Target, an HTH cro/C1-type domain-containing protein from Alphaproteobacteria: MPRWKKPTREEISVLRTRLRERAASGELRFPDGVVEIRKSLGLTQEQFATLTGITKRQVAEIETGKANPTVETLQRIGSLFGFSVGFVPRGATESGGLKGPTPRM

Starting design, a 79-residue minibinder: MKSEKEIRKEALELVKEYIKNRKKSTQKRVVKELEKLKEEAKGSSLYKYLGLVIYIVKEDMLDPLKAVVERLEKKLKSE

In silico complex, binder last:
């Protein structure tokens, strides 16, 4: 039973367009954005690691939020779409954010 | 016998050529030449990397191509 299927060329094109829109609106956040970038290129974790010059283990740890990659590493990853690493305003999409702090657990 | 530095130089020139003229005929020729370089890189880390470069050229992914140029240029300057 296949759990993963490589996207078609057309599916990759849609993913790329969506990714650029999310980056422009400040919604492309790390660590989850790394998975989105990799999938938009149609790459496995191993291929992505080879392209970016880090290990497959590092890719996996970055994608799951277990690693804190350097800014240089994030910029290499973003350059695959012509992105730079930068700051985005907090709460740009948090209309009605009147709730108090929530525990992260 | 080509060194890794010579292979990087040739790959860089091929990728830059493709970026300048992204026609299908240029794509086919650049892929053919990159495949030759990949076989010459057998046994080095460049073998797998050139395989990815070929994939990127075949898929005509401009931003990854620019990233490849940047990485190859940086590596050559450090030598």
């Amino acid at each position: 039973m296949p759990r993963w299927k490589k996207p078609t060329r057309e599916e990759i094109s849609v993913l790329r367009t969506r990714l650029r829109e999310r980056a422009a609106s400040g919604e492309l956040r790390f660590p989850d954005g790394v998975v989105e970038i990799r999938k938009s290129l149609g790459l496995t974790q191993e291929q992505f690691a080879t392209l970016t010059g880090i290990t497959k283990r590092q890719v996996a740890e970055i994608e799951t939020g277990k690693a804190n990659p350097t800014v240089e590493t994030l910029q290499r990853i973003g350059s695959l779409f012509g992105f730079s690493v930068g700051f985005v305003p907090r709460g740009a999409t948090e209309s009605g954010g009147l709730k108090g702090p929530t525990p992260r657990m | 016998m080509k060194s890794e530095k010579e292979i990087r130089k040739e790959a860089l020139e091929l990728v830059k050529e493709y970026i300048k003229n992204r026609k299908k005929s240029t794509q086919k020729r650049v892929v053919k030449e990159l495949e030759k370089l990949k076989e010459e890189a057998k046994g080095s880390s460049l073998y797998k990397y050139l395989g990815l470069v070929i994939y990127i050229v075949k898929e005509d992914m401009l931003d990854p191509l620019k990233a490849v140029v940047e990485r190859l240029e940086k590596k050559l300057k450090s030598e």

The site on the target is mostly helical. It has a hydrophobic patch made of I12, L41, L43, L51, L80 and F81, along with polar Q47, T50 and S79 and charged residues including R9, R16, R20, E46 and E72. The binder faces it with helix 3, helix 4 and the loop between them. All the complexes here are computer models, and every binding outcome is a prediction drawn from them, with nothing measured.

Each step makes one or two substitutions in the best binder so far, which I call the parent. Substitutions are always in the binder.

Step 1 is L76I, in helix 4, where the leucine has no steady contact with the target. The predicted binding verdict is steady, and the parent stays. Isoleucine makes no steady contact either. The salt bridge from binder E59 to target R9 drops out of this model at no apparent cost, which suggests it contributes little.

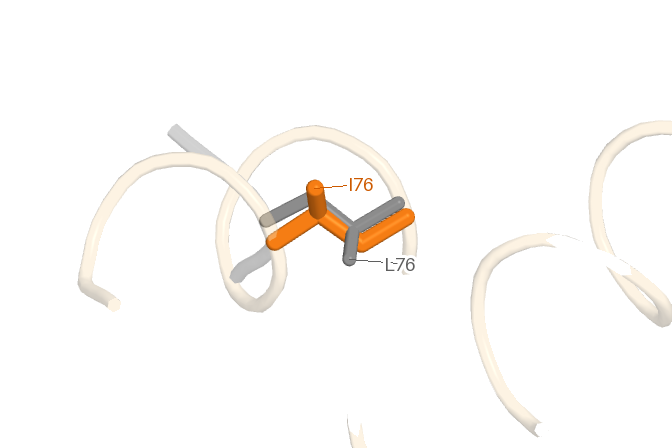
L76I, with no target residue near enough to draw; in the close-ups the old side chain is gray, the new one orange and target residues blue. Each close-up shows one of several predicted models, with close polar atoms joined by dashes; the text follows the consensus of the predictions, so the two can differ.

Step 2 is T26V, at a helix 2 threonine that makes no lasting contact with the target. In summary, the models call it a neutral change, and it is not kept. Valine trades a hydroxyl for a methyl in much the same shape, and it too stays clear of the target.

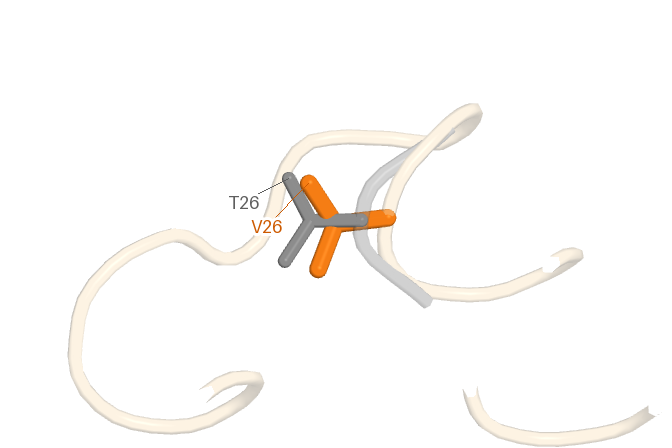
T26V, with no target residue within drawing range.

Step 3 is P64M. This proline sits early in helix 4, against target L80. The variant is predicted to lose affinity, so proline stays. Methionine reaches target L41 and F81 instead, and binder A67 picks up L80, but binder Y55 loses its packing on target L43. My inference is that the longer side chain needs more room than the spot offers and disturbs the neighbouring fit.

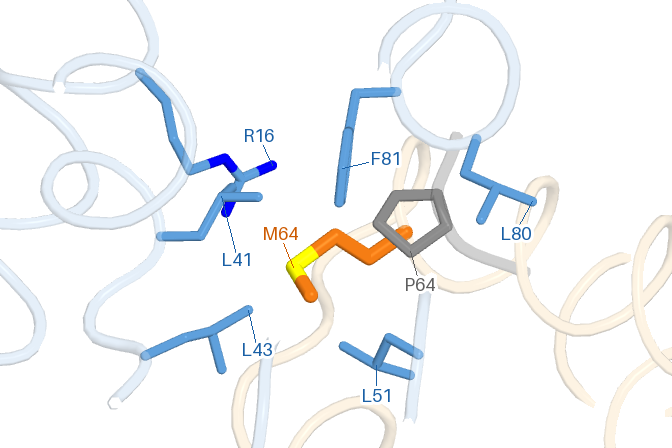
P64M among target R16, L41, L43, L51, L80 and F81.

Step 4 combines P64D and R71W, both in helix 4. The proline rests on target L80, and the arginine hydrogen-bonds to the backbone of target T50 and L51. The computed verdict is much worse binding, and the pair is dropped. The variant finds no reliable pose, so there are no new contacts to read. Aspartate would put a charge against leucines, and tryptophan cannot reproduce arginine's spread of hydrogen-bond donors. Either could be responsible, or both.

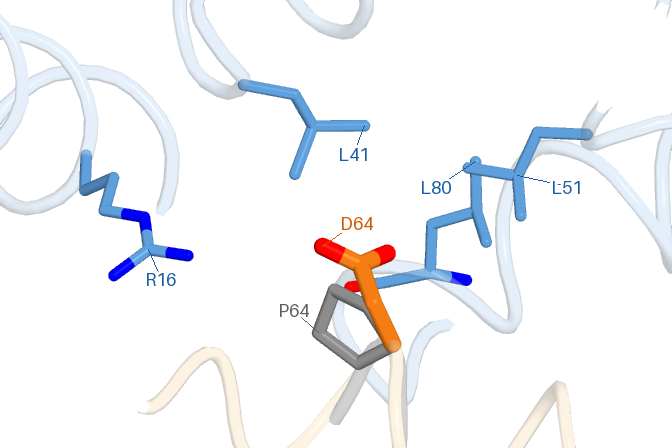
P64D overlaid on the parent's pose, with target R16, L41, L51 and L80.

Step 5 pairs Y55L with A67S. In helix 3, Y55 hydrogen-bonds to the backbone of target L41 and packs against L43, while A67 in helix 4 only grazes target S79 and L80. The prediction comes out as a setback, and neither substitution is kept. Leucine loses the hydrogen bond and hardly reaches L43, while serine gains a hydrogen bond to S79. The missing tyrosine is the more obvious suspect, though this pair cannot separate the two effects.

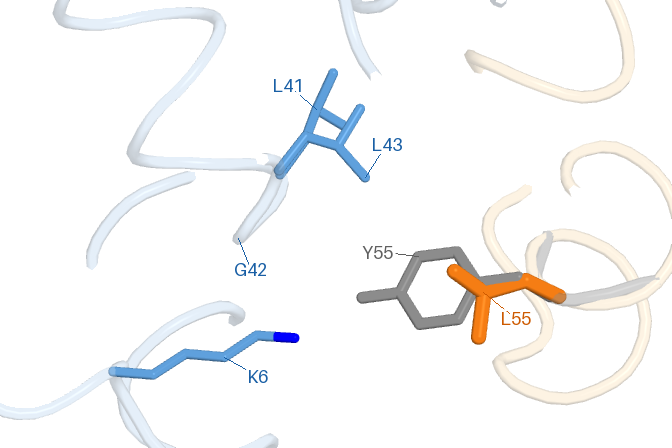
Y55L beside target K6, L41, G42 and L43.

Step 6 brings in M61R and A67E. The loop methionine lies against target R16 and L41, and the alanine again has only its light touch on S79 and L80. This variant is expected to bind more weakly, so the parent stands. R61 puts a positive charge near target R16. E67 forms a salt bridge with target R76 and packs on it and on L51 and L80, but binder K74 also ends up near R76, and binder P64 loses L80. Repulsion between like charges and lost hydrophobic packing plausibly outweigh the new bridge.

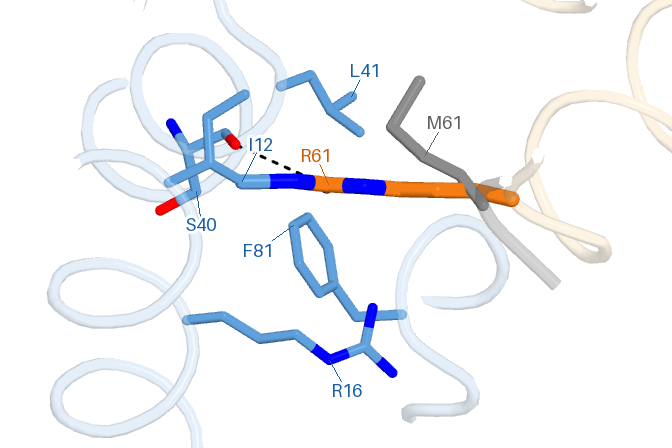
M61R with target I12, R16, S40, L41 and F81.

Step 7 is Y49F with P64V. Y49, in helix 3, just brushes target T50, and P64 sits on target L80. Modelled binding holds steady, and the parent is unchanged. F49 lightly touches T50 and L51, V64 lightly touches L41 and L80, and binder A67 now packs on L80. Valine is close to proline in size and also nonpolar, which may be why it is tolerated, at least alongside F49.

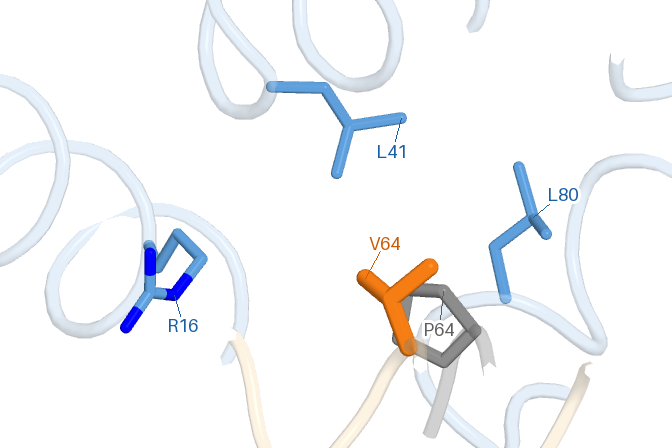
P64V near target R16, L41 and L80.

Step 8 is L52R, at a helix 3 leucine nestled against target Q47, T50 and L51. The predicted result is a large setback, and leucine stays. The model can no longer place the binder with confidence. Position 52 lies in the midst of the contact surface, so the likely problem is a long, charged side chain forced into a space where it would lose its water and find no good partner.

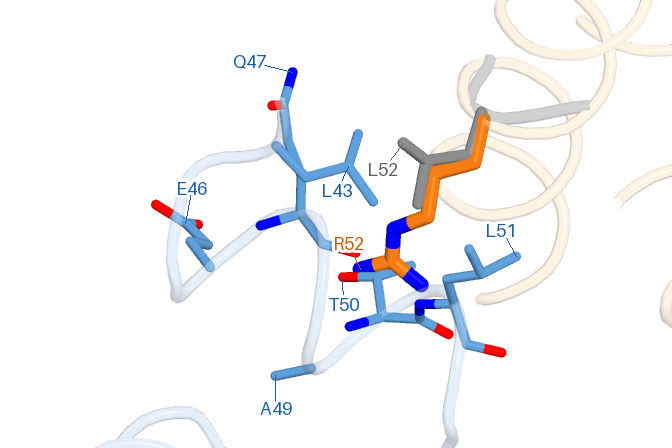
L52R overlaid on the parent's pose, with target L43, E46, Q47, T50 and L51.

Step 9 is P64W, again replacing the proline that leans on target L80. The variant is predicted to lose a great deal of affinity and is discarded. No dependable pose emerges. With valine tolerated in its pair, methionine worse and tryptophan far worse, the nonpolar series points to a size limit at position 64.

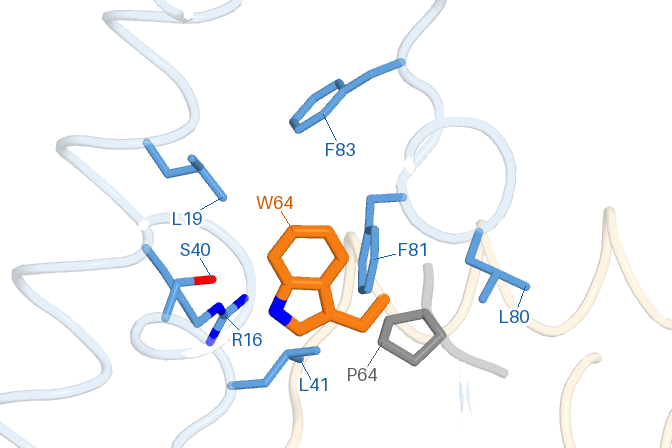
P64W with target R16, L19, L41, L80, F81 and F83.

Step 10 is Y55S, by itself, at the tyrosine that bonds to the target's L41 backbone and packs on L43. The predicted verdict is weaker binding, so tyrosine remains. Serine holds no steady contact, and binder P64 shifts from target L80 to L41. Serine has a hydroxyl too, but it is presumably too short to deliver it. Together with step 5, this suggests that tyrosine works by having a ring that covers L43 and carries the hydroxyl out to the backbone.

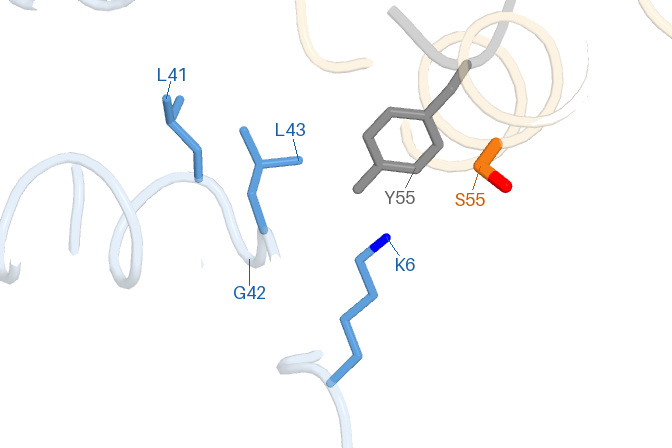
Y55S beside target K6, L41, G42 and L43.

Step 11 is K48Q, at the helix 3 lysine that forms a salt bridge with target E46. The models sum it up as neutral, and it is not carried forward. Glutamine makes only glancing contact with E46. An exposed salt bridge competes with water and often adds little, which would explain why this one seems dispensable.

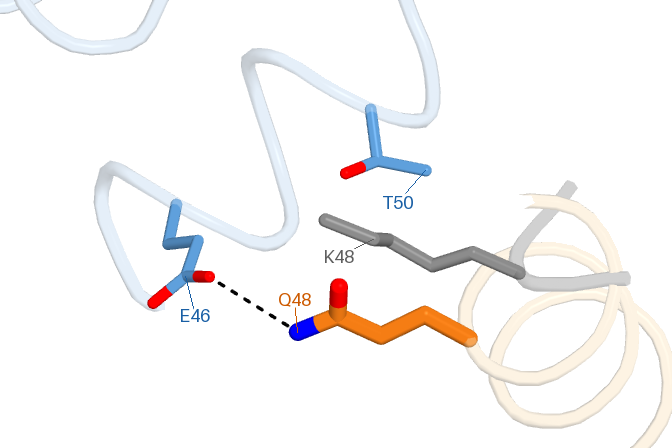
K48Q with target E46 and T50.

Step 12 is A67T, where the alanine skims target S79 and L80. The variant is expected to keep the parent's affinity, so alanine stays. Threonine packs against target L51 and L80, while binder R71 loses its hydrogen bond to the T50 backbone. The gain and the loss may simply cancel.

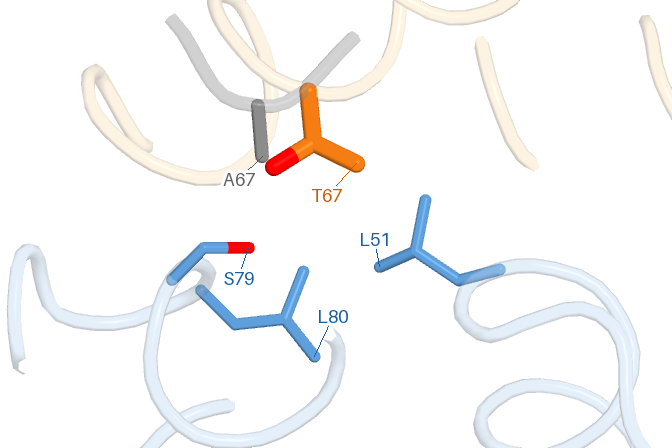
A67T with target L51, S79 and L80.

Step 13 is D63E, near the start of helix 4. The aspartate forms a salt bridge with target R20 and packs on F81. The predicted verdict is improved binding, and this variant becomes the parent. Glutamate packs on target L80 and shows no bridge to R20. Its extra methylene may help it lie along the hydrophobic patch, and glutamate generally suits a helix better, but the contacts do not clearly explain the gain.

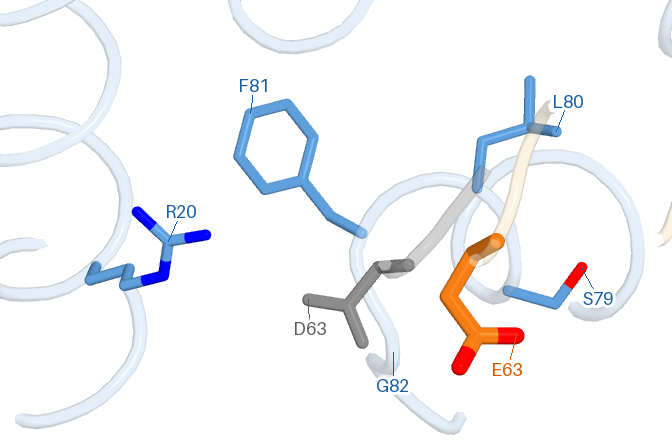
D63E with target R20, S79, L80, F81 and G82.

Step 14 makes L52I and I56F together in helix 3. In the current parent, L52 packs on target Q47 and T50, and I56 on target L51. The computed summary is an improvement, and both are carried forward. I52 touches L51 as well as Q47 and T50, and F56 keeps the L51 contact with a larger side chain. Binder Y49 also settles on L51 and binder R71 bonds to its backbone, while M61 loses target R16 and E63 loses target L80. Fuller enclosure of L51 looks like the reason, though neither substitution can be credited alone.

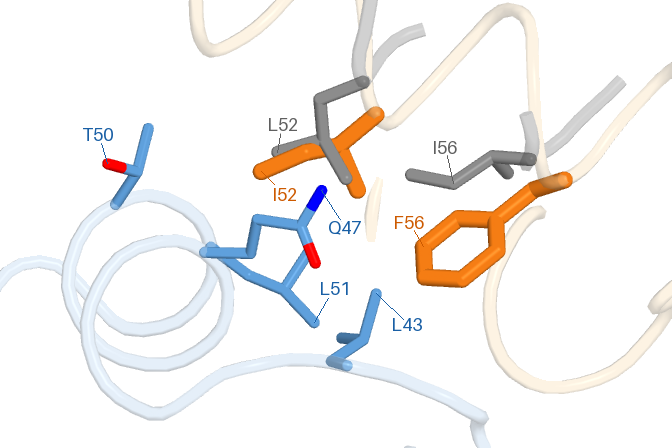
L52I and I56F with target L43, Q47, T50 and L51.

Step 15 is M61F, in the loop, where the methionine now lies against target I12 and L41. The variant is predicted to gain affinity and takes over as the parent. Phenylalanine packs on target R16 and L41, and binder Y55 gives up a contact with target K6. A rigid aromatic ring can cover the leucine and lie against the arginine, possibly with a cation-pi contribution. That fits step 6, where a variant with a positive charge here fared worse.

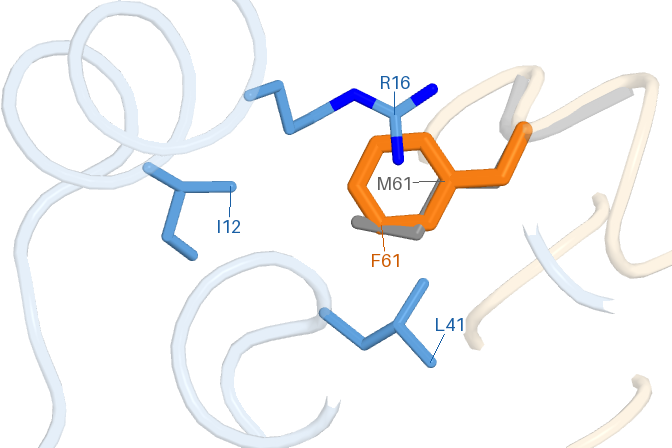
M61F with target I12, R16 and L41.

Step 16 is E63D, restoring the starting residue at a glutamate that now packs on target F81. The modelled verdict is no real change, so glutamate stays. Aspartate keeps F81 and recovers the salt bridge to target R20. The advantage from step 13 therefore does not carry into this background, and the R20 bridge brings no evident benefit.

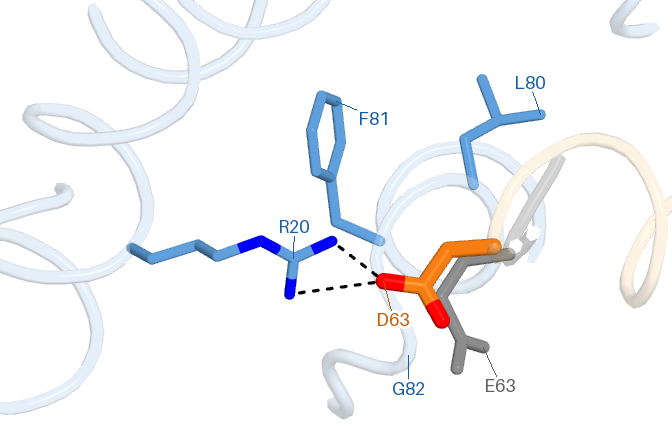
E63D with target R20, L80, F81 and G82.

Step 17 is K9I, at a helix 1 lysine with no persistent target contact. The prediction amounts to a neutral change, and it is left out. Isoleucine does not engage the target either, so its added hydrophobicity presumably has nothing to act on.

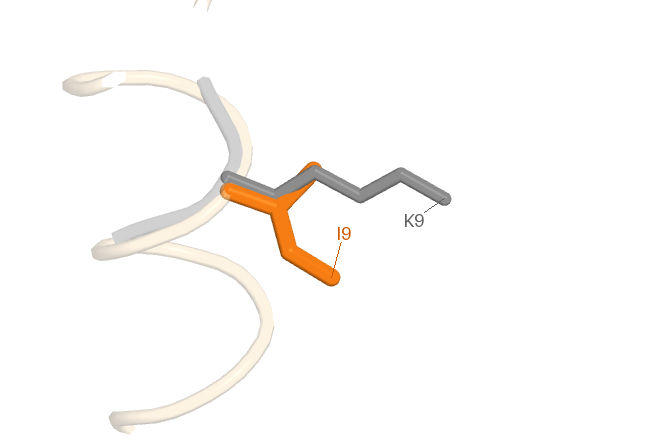
K9I, with no target residue close enough to show.

Step 18 is A67V, at an alanine that in this parent packs on target L80. The variant is expected to lose affinity, and alanine is retained. Valine contacts both S79 and L80, so the contact pattern does not account for the loss. Its branched side chain may crowd the interface or suit the helix less well, but similarly shaped threonine was neutral in an earlier parent, so any such effect probably depends on context.

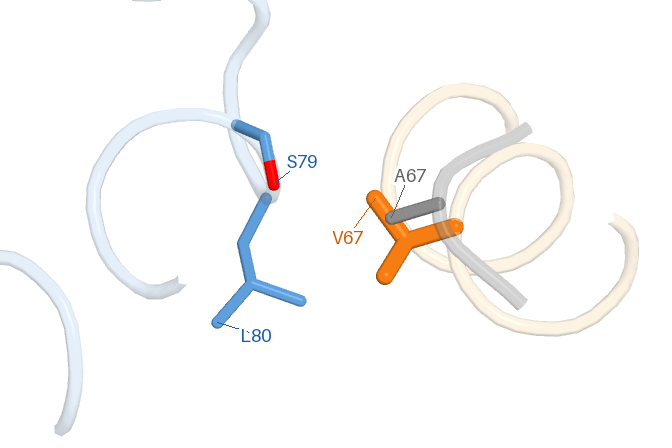
A67V with target S79 and L80.

The best design overall is the one from step 15, which carries L52I, I56F, M61F and D63E. It is predicted to bind far better than the starting design, and its modelled interface is a confident one.

Final design: MKSEKEIRKEALELVKEYIKNRKKSTQKRVVKELEKLKEEAKGSSLYKYLGIVIYFVKEDFLEPLKAVVERLEKKLKSE

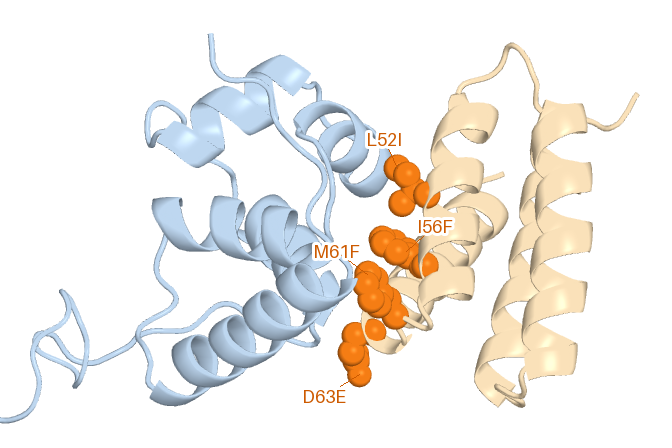
The whole final complex, with the target pale blue, the binder pale orange and the side chains that differ from the start as orange spheres.

What the predictions favor against this target is close nonpolar packing around its L51 and L41, supported by hydrogen bonds to its backbone. On binder helix 3, that means a hydrophobic residue at 52, with I52 and F56 as the best pair tried and Y49 joining them around target L51. It also means tyrosine at 55, to reach the L41 backbone and cover L43. In the loop, the models prefer phenylalanine at 61, against target R16 and L41. Helix 4 does best with compact residues where it meets target L41 and L80, namely proline at 64 and alanine at 67. Either acid serves at 63, beside target F81. R71 bonds to the backbone of target T50 and L51, though it is never changed on its own.

The models disfavor arginine at 52, bulk at 64 and shorter replacements for Y55, and the paired steps argue more tentatively against positive charge at 61 and negative charge at 64. The final design has salt bridges from K48 to target E46 and from K74 to target E72, but the bridges that were put to the test make little predicted difference, as do the substitutions away from the interface.